# Fitting a minibinder to an NTF2 family protein

Aromatic rings and methionines make an inviting surface for a binder, but at this site they share the space with acidic and polar side chains. The chemical problem is to cover the greasy parts without stranding a charge or forcing in more bulk than will fit.

The target is a nuclear transport factor 2 (NTF2) family protein from an unclassified Paraflavitalea, possibly just one domain of it. All structures and changes in binding here are computed, not measured.

Target sequence: MDNRKIITEFLDAFDKNDLEGILSHIAEDASWDILNDQKIVGKEALRKFFYDNQNMKVVSATREHFIVDGDRASVGGEAICKNMDSGDEYDMYYCDVYGLKNGKINNMVTYTINKKK

The starting binder, a 93-residue miniprotein: SDRRRSASGSGAMLAARAAAAFFGSNSEKREIVREVVREHGGDPEAVERALRREARRIHERAEEKIGMPPTEESVERSAKDLRRIAREVRAEQ

Backbone model:
Amino acid sequence: MDNRKIITEFLDAFDKNDLEGILSHIAEDASWDILNDQKIVGKEALRKFFYDNQNMKVVSATREHFIVDGDRASVGGEAICKNMDSGDEYDMYYCDVYGLKNGKINNMVTYTINKKK
Amino acid sequence: SDRRRSASGSGAMLAARAAAAFFGSNSEKREIVREVVREHGGDPEAVERALRREARRIHERAEEKIGMPPTEESVERSAKDLRRIAREVRAEQ
Repeated sequence: MDNRKIITEFLDAFDKNDLEGILSHIAEDASWDILNDQKIVGKEALRKFFYDNQNMKVVSATREHFIVDGDRASVGGEAICKNMDSGDEYDMYYCDVYGLKNGKINNMVTYTINKKK
Repeated sequence: SDRRRSASGSGAMLAARAAAAFFGSNSEKREIVREVVREHGGDPEAVERALRREARRIHERAEEKIGMPPTEESVERSAKDLRRIAREVRAEQ
């Protein structure tokens, strides 16, 4: 079981806008805690969320770290994202933290910080 | 920052989807617009006032969540987006 490869494939599925590919790496009872916003529990709730938010595009991003230690991983850096419907852009620092079990992502936590202009 | 890379670099996709949700999901916006059209549909100026009010609320909630203050420009961009949705909702009827 190669958790670095699993996270890499998960991230590549986002790059391809392959939502079922993204979901294929996620456990049925997984959770995603979007700090200061909401916690989403269960793969079907995550499916609804990802399908409901397809209008975001990554304009540019960095991966300042990508650390894997056993069944935990963290990826973080900077990103500029654009809402393609509204035209709004978001410039942020980000850190996504993952827990894995049995070859699936079962826990996700997202930290974001808006960059001041 | 001069360290930024092209989008093909990936690595920020989960956080990018989180950022979109701070302003409400697409289905939430459509439900807001359906209610505005249902309530005010016979009065175009009332619809416009209500859509702009809802656009402002979207940005006020984002300020509460992530500290991003509304601007006249961002509220107007969201109001244009809600007007687009209103045209779509009316076309469904």

A script picks the swaps, and each candidate is made from and compared with the working design, the best so far. Swapped residues always belong to the binder, and the partners they touch belong to the target.

## The first helix and its flanks

The first candidate is Ala16→Asp/Phe22→Leu/Glu64→Ile. In the first helix, Ala16 rests on the target's Cys81 and Phe22 on Ile34 and Asp37, while Glu64 has no lasting partner. As a result of these swaps, much predicted affinity is lost. The model finds no convincing bound arrangement, which leaves no new contacts to inspect and makes any explanation an inference. Burying an aspartate's charge could be costly.

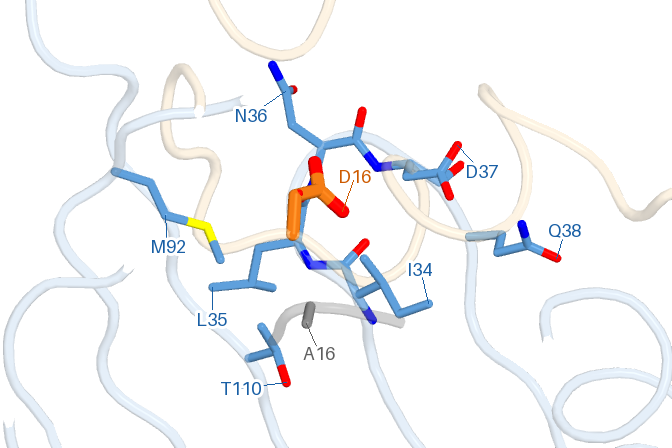
Ala16→Asp overlaid on the earlier pose near Ile34, Asp37 and Met92, with the old side chain gray, the new one orange and target residues blue. The close-ups each come from a single predicted structure, whose polar contacts are dashed; the text follows the consensus of the predictions, so the two can differ.

In Ser1→Asp/Arg17→Lys, the serine only grazes the target's Glu78 and Lys115, whereas the arginine lies on Phe14 and hydrogen-bonds to Asn17. Think of this pair as a downgrade to predicted binding. Its placement is uncertain. Lysine keeps the charge but lacks arginine's flat guanidinium group, which may sit better among aromatic rings.

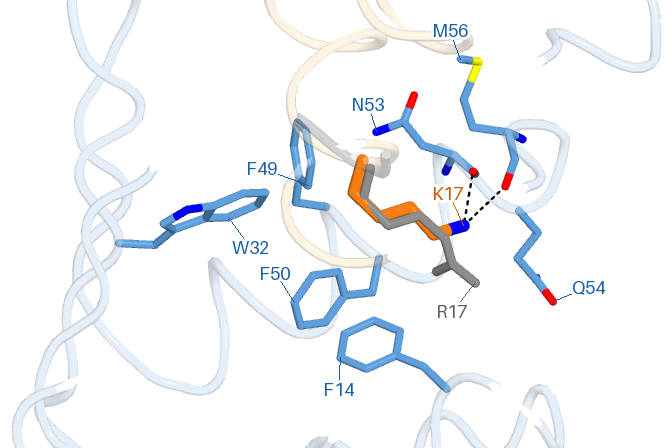
Arg17→Lys beside the target's Phe14, Trp32 and Phe50.

Ala16→Leu/Glu63→Gln changes the alanine on the target's Cys81 and a glutamate with no regular contact. The candidate falls far short of the working design in the prediction, and does not dock reliably. Leucine is uncharged, so size may be a difficulty that it shares with aspartate here.

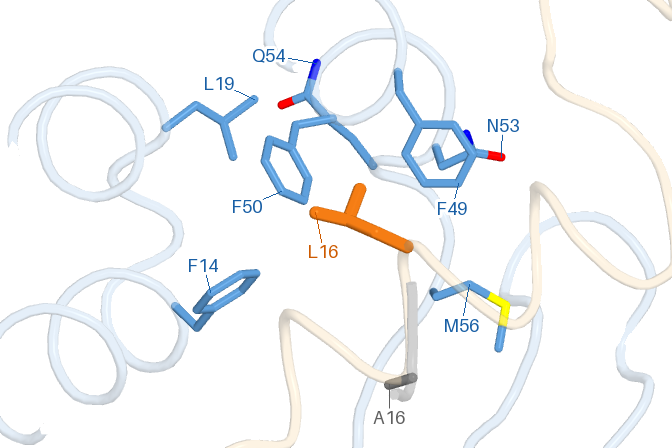
Ala16→Leu overlaid on the earlier pose near the target's Phe49, Phe50 and Met56.

Next is Ala12→Leu/Phe22→Met/Lys65→Gln. Ala12 touches the target's Tyr94, Phe22 covers Ile34 and Asp37, and Lys65 forms a salt bridge with Asp37 and a backbone hydrogen bond to Asn36. Expected affinity drops sharply, with no clear binding mode. Glutamine cannot keep the salt bridge, though either other swap could contribute.

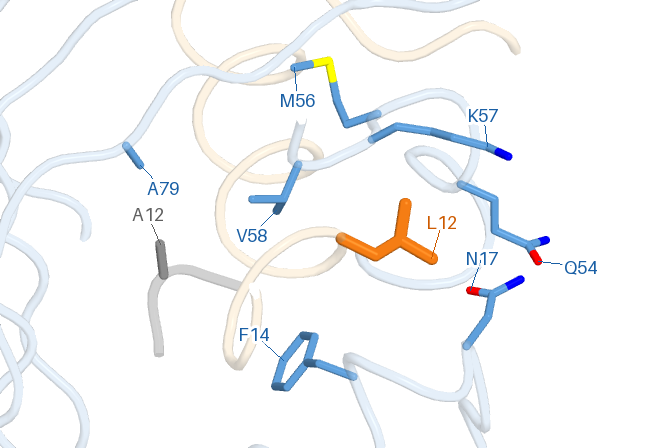
Ala12→Leu overlaid on the earlier pose near the target's Phe14, Met56 and Val58.

## The N-terminal loop and the polar rim

Arg4→Asp/Asn26→Asp replaces an arginine lying against the target's Ser60 and an asparagine that hydrogen-bonds to Asn55 and the backbone of Asp52. This is a major downgrade to modelled binding, and the pose is unresolved. Aspartate at 26 would give up a hydrogen-bond donor and bring negative charge close to Asp52.

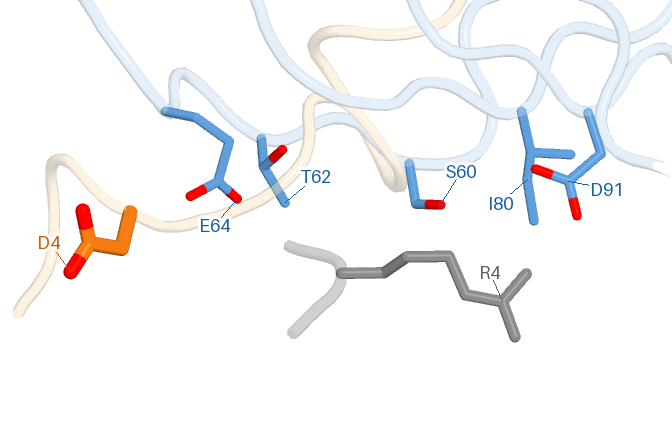
Arg4→Asp overlaid on the earlier pose near the target's Ser60, Thr62 and Glu64.

Ser1→Gln/Ala15→Lys/Asn26→Leu alters the loosely engaged first residue, an alanine against the target's Tyr94, and the same asparagine. The binder is predicted to underperform the working design badly, without settling into a dependable position. Leucine's side chain cannot hydrogen-bond, and lysine may be too long for the space beside Tyr94.

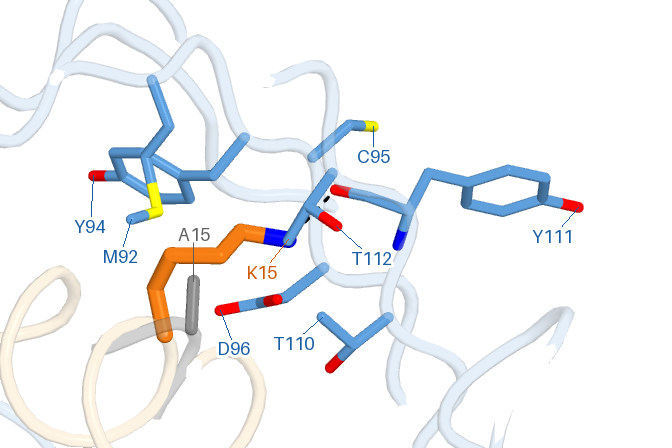
Ala15→Lys beside the target's Met92, Tyr94 and Asp96.

In Arg5→Val/Ala18→Leu/Lys65→Ser, Arg5 skims the target's strand from Val59 to Thr62, Ala18 nestles against Trp32 and Ile34, and Lys65 pairs with Asp37. Computed affinity falls steeply, and no trustworthy complex emerges. Crowding at Trp32 and the missing salt bridge are both plausible causes.

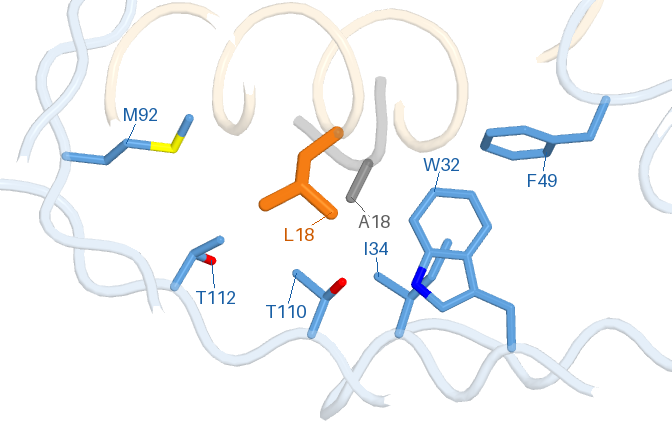
Ala18→Leu overlaid on the earlier pose near the target's Trp32, Ile34 and Phe49.

Ser10→Lys/Ser27→Tyr exchanges two serines, one touching the target's Asp15 and the other hydrogen-bonding to Asp52 through both side chain and backbone. Count it as a large predicted downgrade, with the docking in doubt. Tyrosine keeps a hydroxyl but probably holds it too far out to reproduce serine's bond.

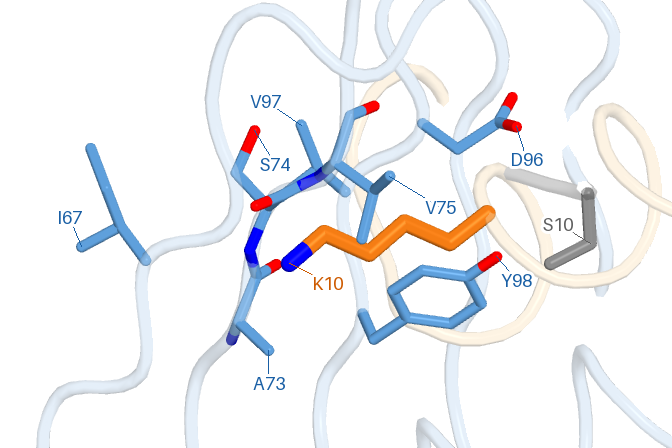
Ser10→Lys overlaid on the earlier pose near the target's Val75, Asp96 and Tyr98.

Glu64→Arg/Ser74→Lys adds positive charge at a glutamate without a stable partner and a serine that just brushes the target's Asp88. In the model, it trails the working design by a wide margin and has no well-defined pose. The contacts do not explain this, since neither old residue did much at the interface.

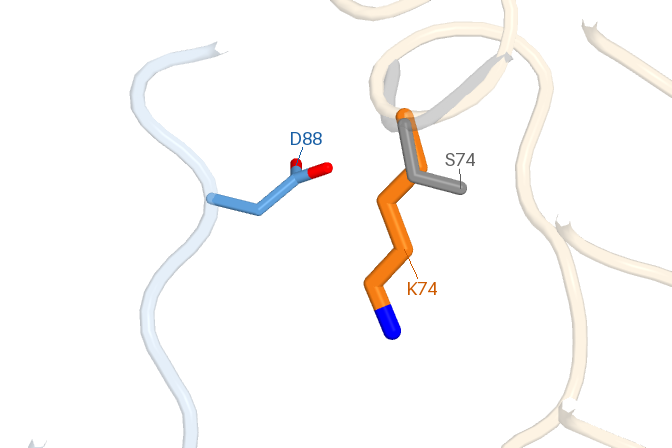
Ser74→Lys overlaid on the earlier pose beside the target's Asp88.

With Arg3→Leu/Ala20→Leu, the residues replaced are an arginine salt-bridged to the target's Glu64 and Glu78 and an alanine tucked against Asn53 and Met56. Much of the predicted affinity goes, as does any certainty about placement. Leucine cannot pair with the acids, and may overfill the space at 20.

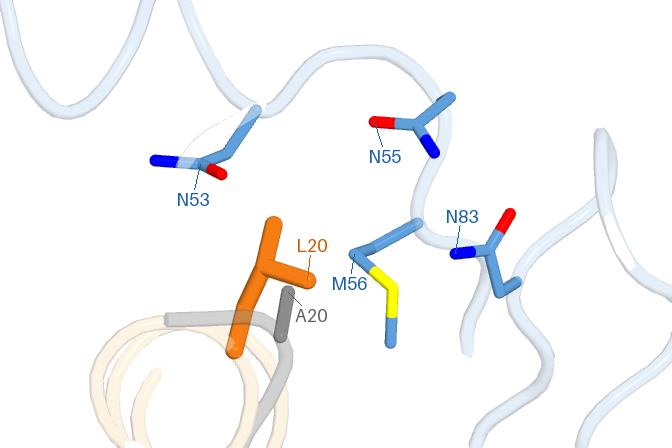
Ala20→Leu beside the target's Asn53, Asn55 and Met56.

Ala15→Lys/Ser27→Asn revisits the alanine on the target's Tyr94 and the serine bonded to Asp52. This is a severe downgrade to expected binding, with no reliable structure to examine. Lysine at 15 is a repeat suspect, but even a polar replacement for Ser27 may have the wrong reach.

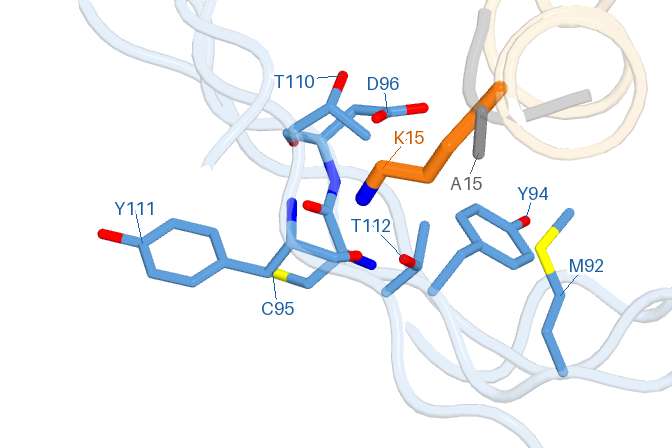
Ala15→Lys overlaid on the earlier pose near the target's Tyr94, Asp96 and Thr110.

Ser10→Leu/Arg84→Asp changes the serine by the target's Asp15 and a fourth-helix arginine salt-bridged to Asp85. The candidate is predicted to do far worse than the working design, and its orientation is unclear. Reversing the charge likely turns attraction into repulsion, especially with the binder's Asp81 already near Asp85.

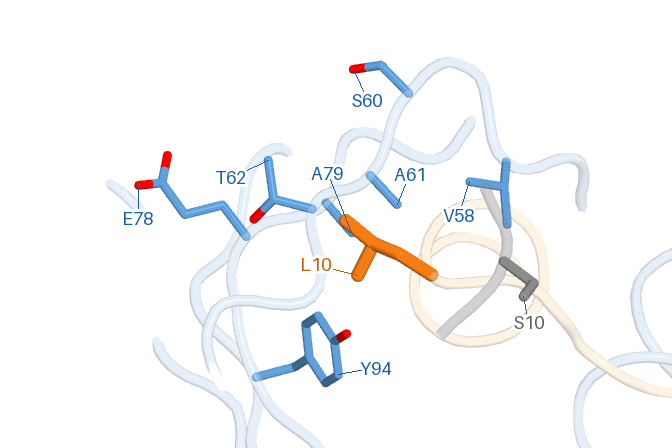
Ser10→Leu overlaid on the earlier pose near the target's Val58, Ser60 and Tyr94.

## The aromatic pocket and nearby strands

Ser10→Glu/Leu14→Met pairs that same serine with a leucine enclosed by the target's Phe14, Trp32, Phe50, Asp96, Tyr98 and Met108. Predicted affinity is lost, and the model cannot place the binder with assurance. Flexible methionine may fill the pocket less snugly than branched leucine, and glutamate could be repelled by Asp15.

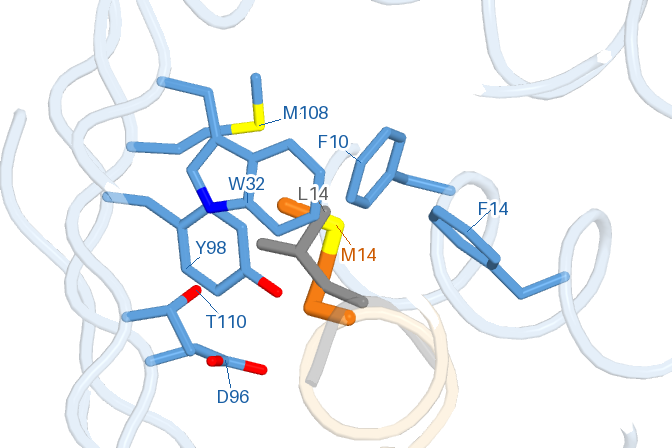
Leu14→Met among the target's Phe10, Phe14, Trp32 and Tyr98.

Ala19→Ile/Phe22→Ala redistributes bulk along the first helix, where Ala19 touches the target's Met92 and Phe22 lies on Ile34 and Asp37. Think of it as a large upgrade to predicted binding; it becomes the working design.

Ile19 reaches Met56, Tyr90 and Thr112 as well as Met92, while Ala22 hardly meets Asp37. The binder's Ala12 picks up Val58 and its Arg17 bonds to the backbone of Asn53, although Asn26 gives up a hydrogen bond to Asp52's backbone. Isoleucine probably fills a greasy hollow that alanine left open. Trimming position 22 may also help the helix settle, as leucine and methionine might not, but the swaps are never tested separately.

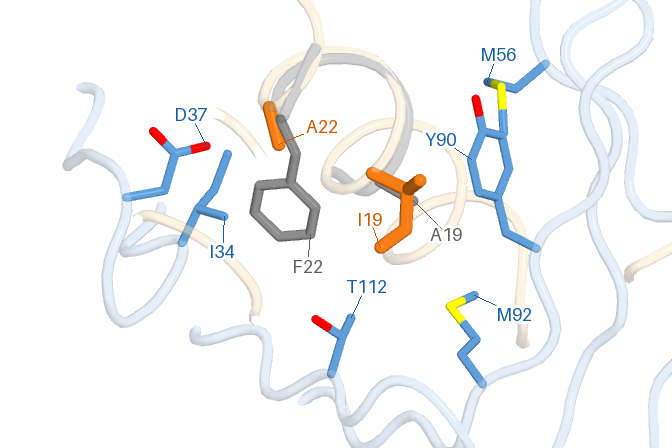
Ala19→Ile/Phe22→Ala with the target's Ile34, Asp37, Met56, Tyr90 and Met92.

Arg3→Asp/Arg4→Glu/Asn26→Asp introduces three acids. Arg3 currently pairs with the target's Glu64, Arg4 grazes Ala61 and Thr62, and Asn26 sits against Asp52, backbone bonded to backbone. The candidate greatly underperforms the new working design in the prediction and lacks a credible pose. Repulsion from Glu64 and Asp52 is a likely reason.

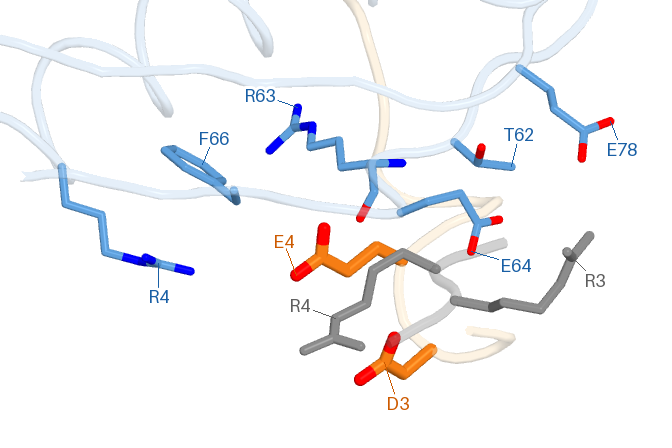
Arg4→Glu and Arg3→Asp near the target's Thr62, Arg63, Glu64 and Glu78.

Ala16→Leu/Lys65→Ser combines two familiar swaps, at the alanine on the target's Cys81 and the lysine paired with Asp37. Modelled affinity drops heavily, leaving the complex ill-defined. Crowding and a lost salt bridge remain reasonable explanations, with no way to divide the blame.

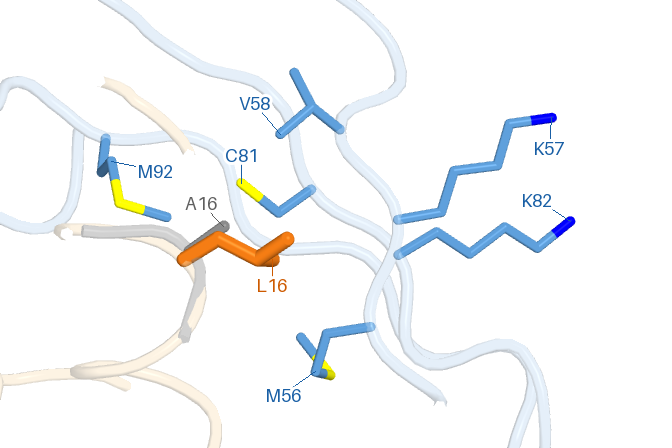
Ala16→Leu beside the target's Met56, Val58, Cys81 and Met92.

## The pocket's edge and the fourth helix

In Ser6→Thr/Arg17→Phe/Arg77→His, Ser6 lightly touches the target's Ser60 and Ala61. Arg17 lies on Phe14 and Asn53, hydrogen-bonding to Asn17 and the backbones of Phe50 and Asn53. Arg77 rests on Ser86 and forms a salt bridge with Asp88. The trio is an upgrade to computed binding, and all three swaps carry forward.

Phe17 trades the hydrogen bonds for packing against Phe14, Trp32, Phe50, Asn53 and Gln54. Thr6 meets Arg63, and His77 holds Asp88 by a hydrogen bond. The binder's Ala20 and Ala21 gain contacts with Asn53, and its Glu64 with Asn36, while Ala12, Ala15 and Ala16 lose their contacts with Val58, Tyr94 and Cys81, respectively. An uncharged ring plausibly suits these aromatic neighbors better than arginine, though the credit belongs to the set.

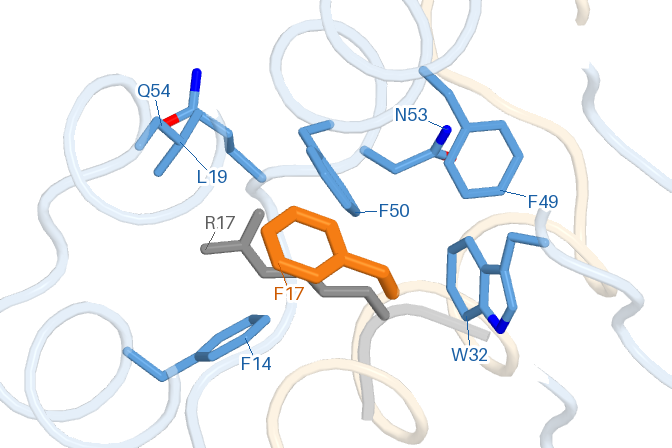
Arg17→Phe among the target's Phe14, Trp32, Phe50, Asn53 and Gln54.

Phe17→Lys/Phe23→Met replaces that new ring and another that leans on the target's Tyr90. The binder is expected to perform far below the working design, and no firm pose is found. Both candidates with Lys17 fit the idea that this spot prefers a flat group to a flexible, charged chain. Losing Phe23's ring may add to the cost.

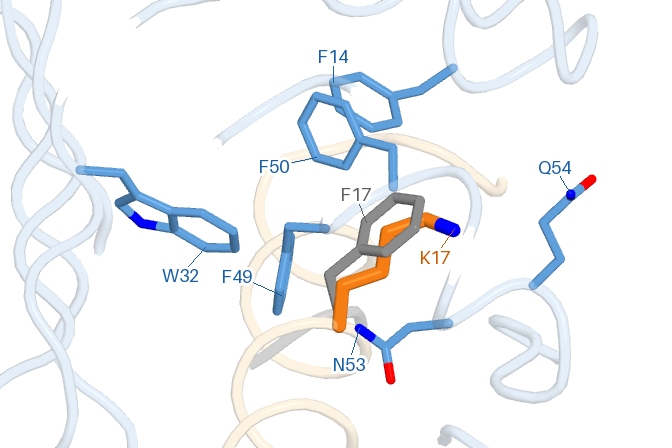
Phe17→Lys beside the target's Phe14, Trp32 and Phe50.

Ile58→Arg/Ser74→Arg changes an isoleucine with no persistent target contact and the serine at the fringe of the target's Asp88. As a result, predicted affinity is gained, and both swaps are kept.

Arg74 lies along Asp88 and Tyr90 and hydrogen-bonds to the backbone of Glu89, while Arg58 still has no steady partner. The binder's Lys29 gains a salt bridge to Asp85, Leu14 reaches Phe10, and Ala15 regains Tyr94. In exchange, Ile19 leaves Tyr90, Ala21 loses its bond to Asn53, and Ser25 no longer packs against Asp52. Arg74 looks the likelier contributor, perhaps through its flat, hydrogen-bonding tip. Charge alone may not suffice, since the Lys74 candidate fared poorly, albeit with a different companion swap.

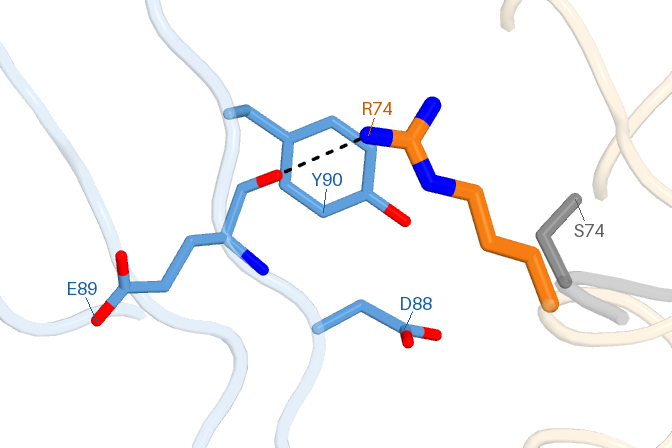
Ser74→Arg beside the target's Asp88, Glu89 and Tyr90.

## What this target wants

The best design overall carries Ser6→Thr/Arg17→Phe/Ala19→Ile/Phe22→Ala/Ile58→Arg/Ser74→Arg/Arg77→His. It is predicted to bind far better than the start, and its interface is modelled with confidence.

Final sequence: SDRRRTASGSGAMLAAFAIAAAFGSNSEKREIVREVVREHGGDPEAVERALRREARRRHERAEEKIGMPPTEERVEHSAKDLRRIAREVRAEQ

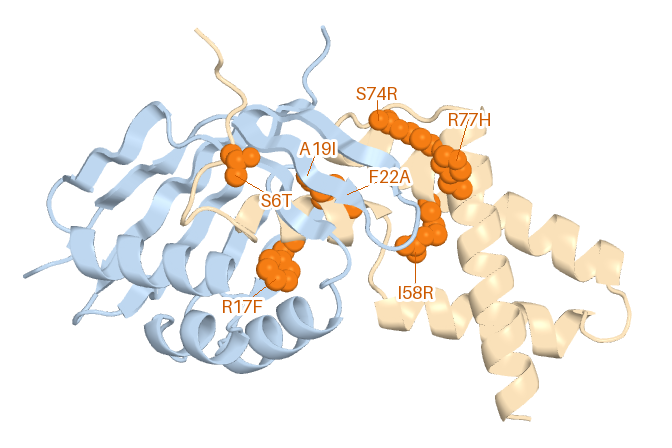
The whole final complex, with the target pale blue, the binder pale orange and side chains that differ from the start as orange spheres.

The predictions favor a first helix with bulk in selected places. Leu14 and Phe17 fill the target's aromatic pocket around Phe14, Trp32 and Phe50. Ile19 covers Met56, Cys81 and Met92, and Phe23 rests on Tyr90. Around them, alanine is favored at 15, 16, 18 and 20, and at 22 when paired with Ile19.

At the rim, the favored chemistry complements the target's acids: Ser25, Asn26 and Ser27 hydrogen-bond with Asp52, Lys65 stays beside Asp37, Lys29 and Arg84 pair with Asp85, and Arg74 and His77 meet Asp88.

Every candidate changes several residues, so lessons about single positions remain inferences. With that caution, the predictions argue against enlarging the close-packed alanines at 15, 16, 18 and 20, putting lysine at 17, removing the lysine at 65, or placing acids at 3, 26 or 84, where they would face the target's own.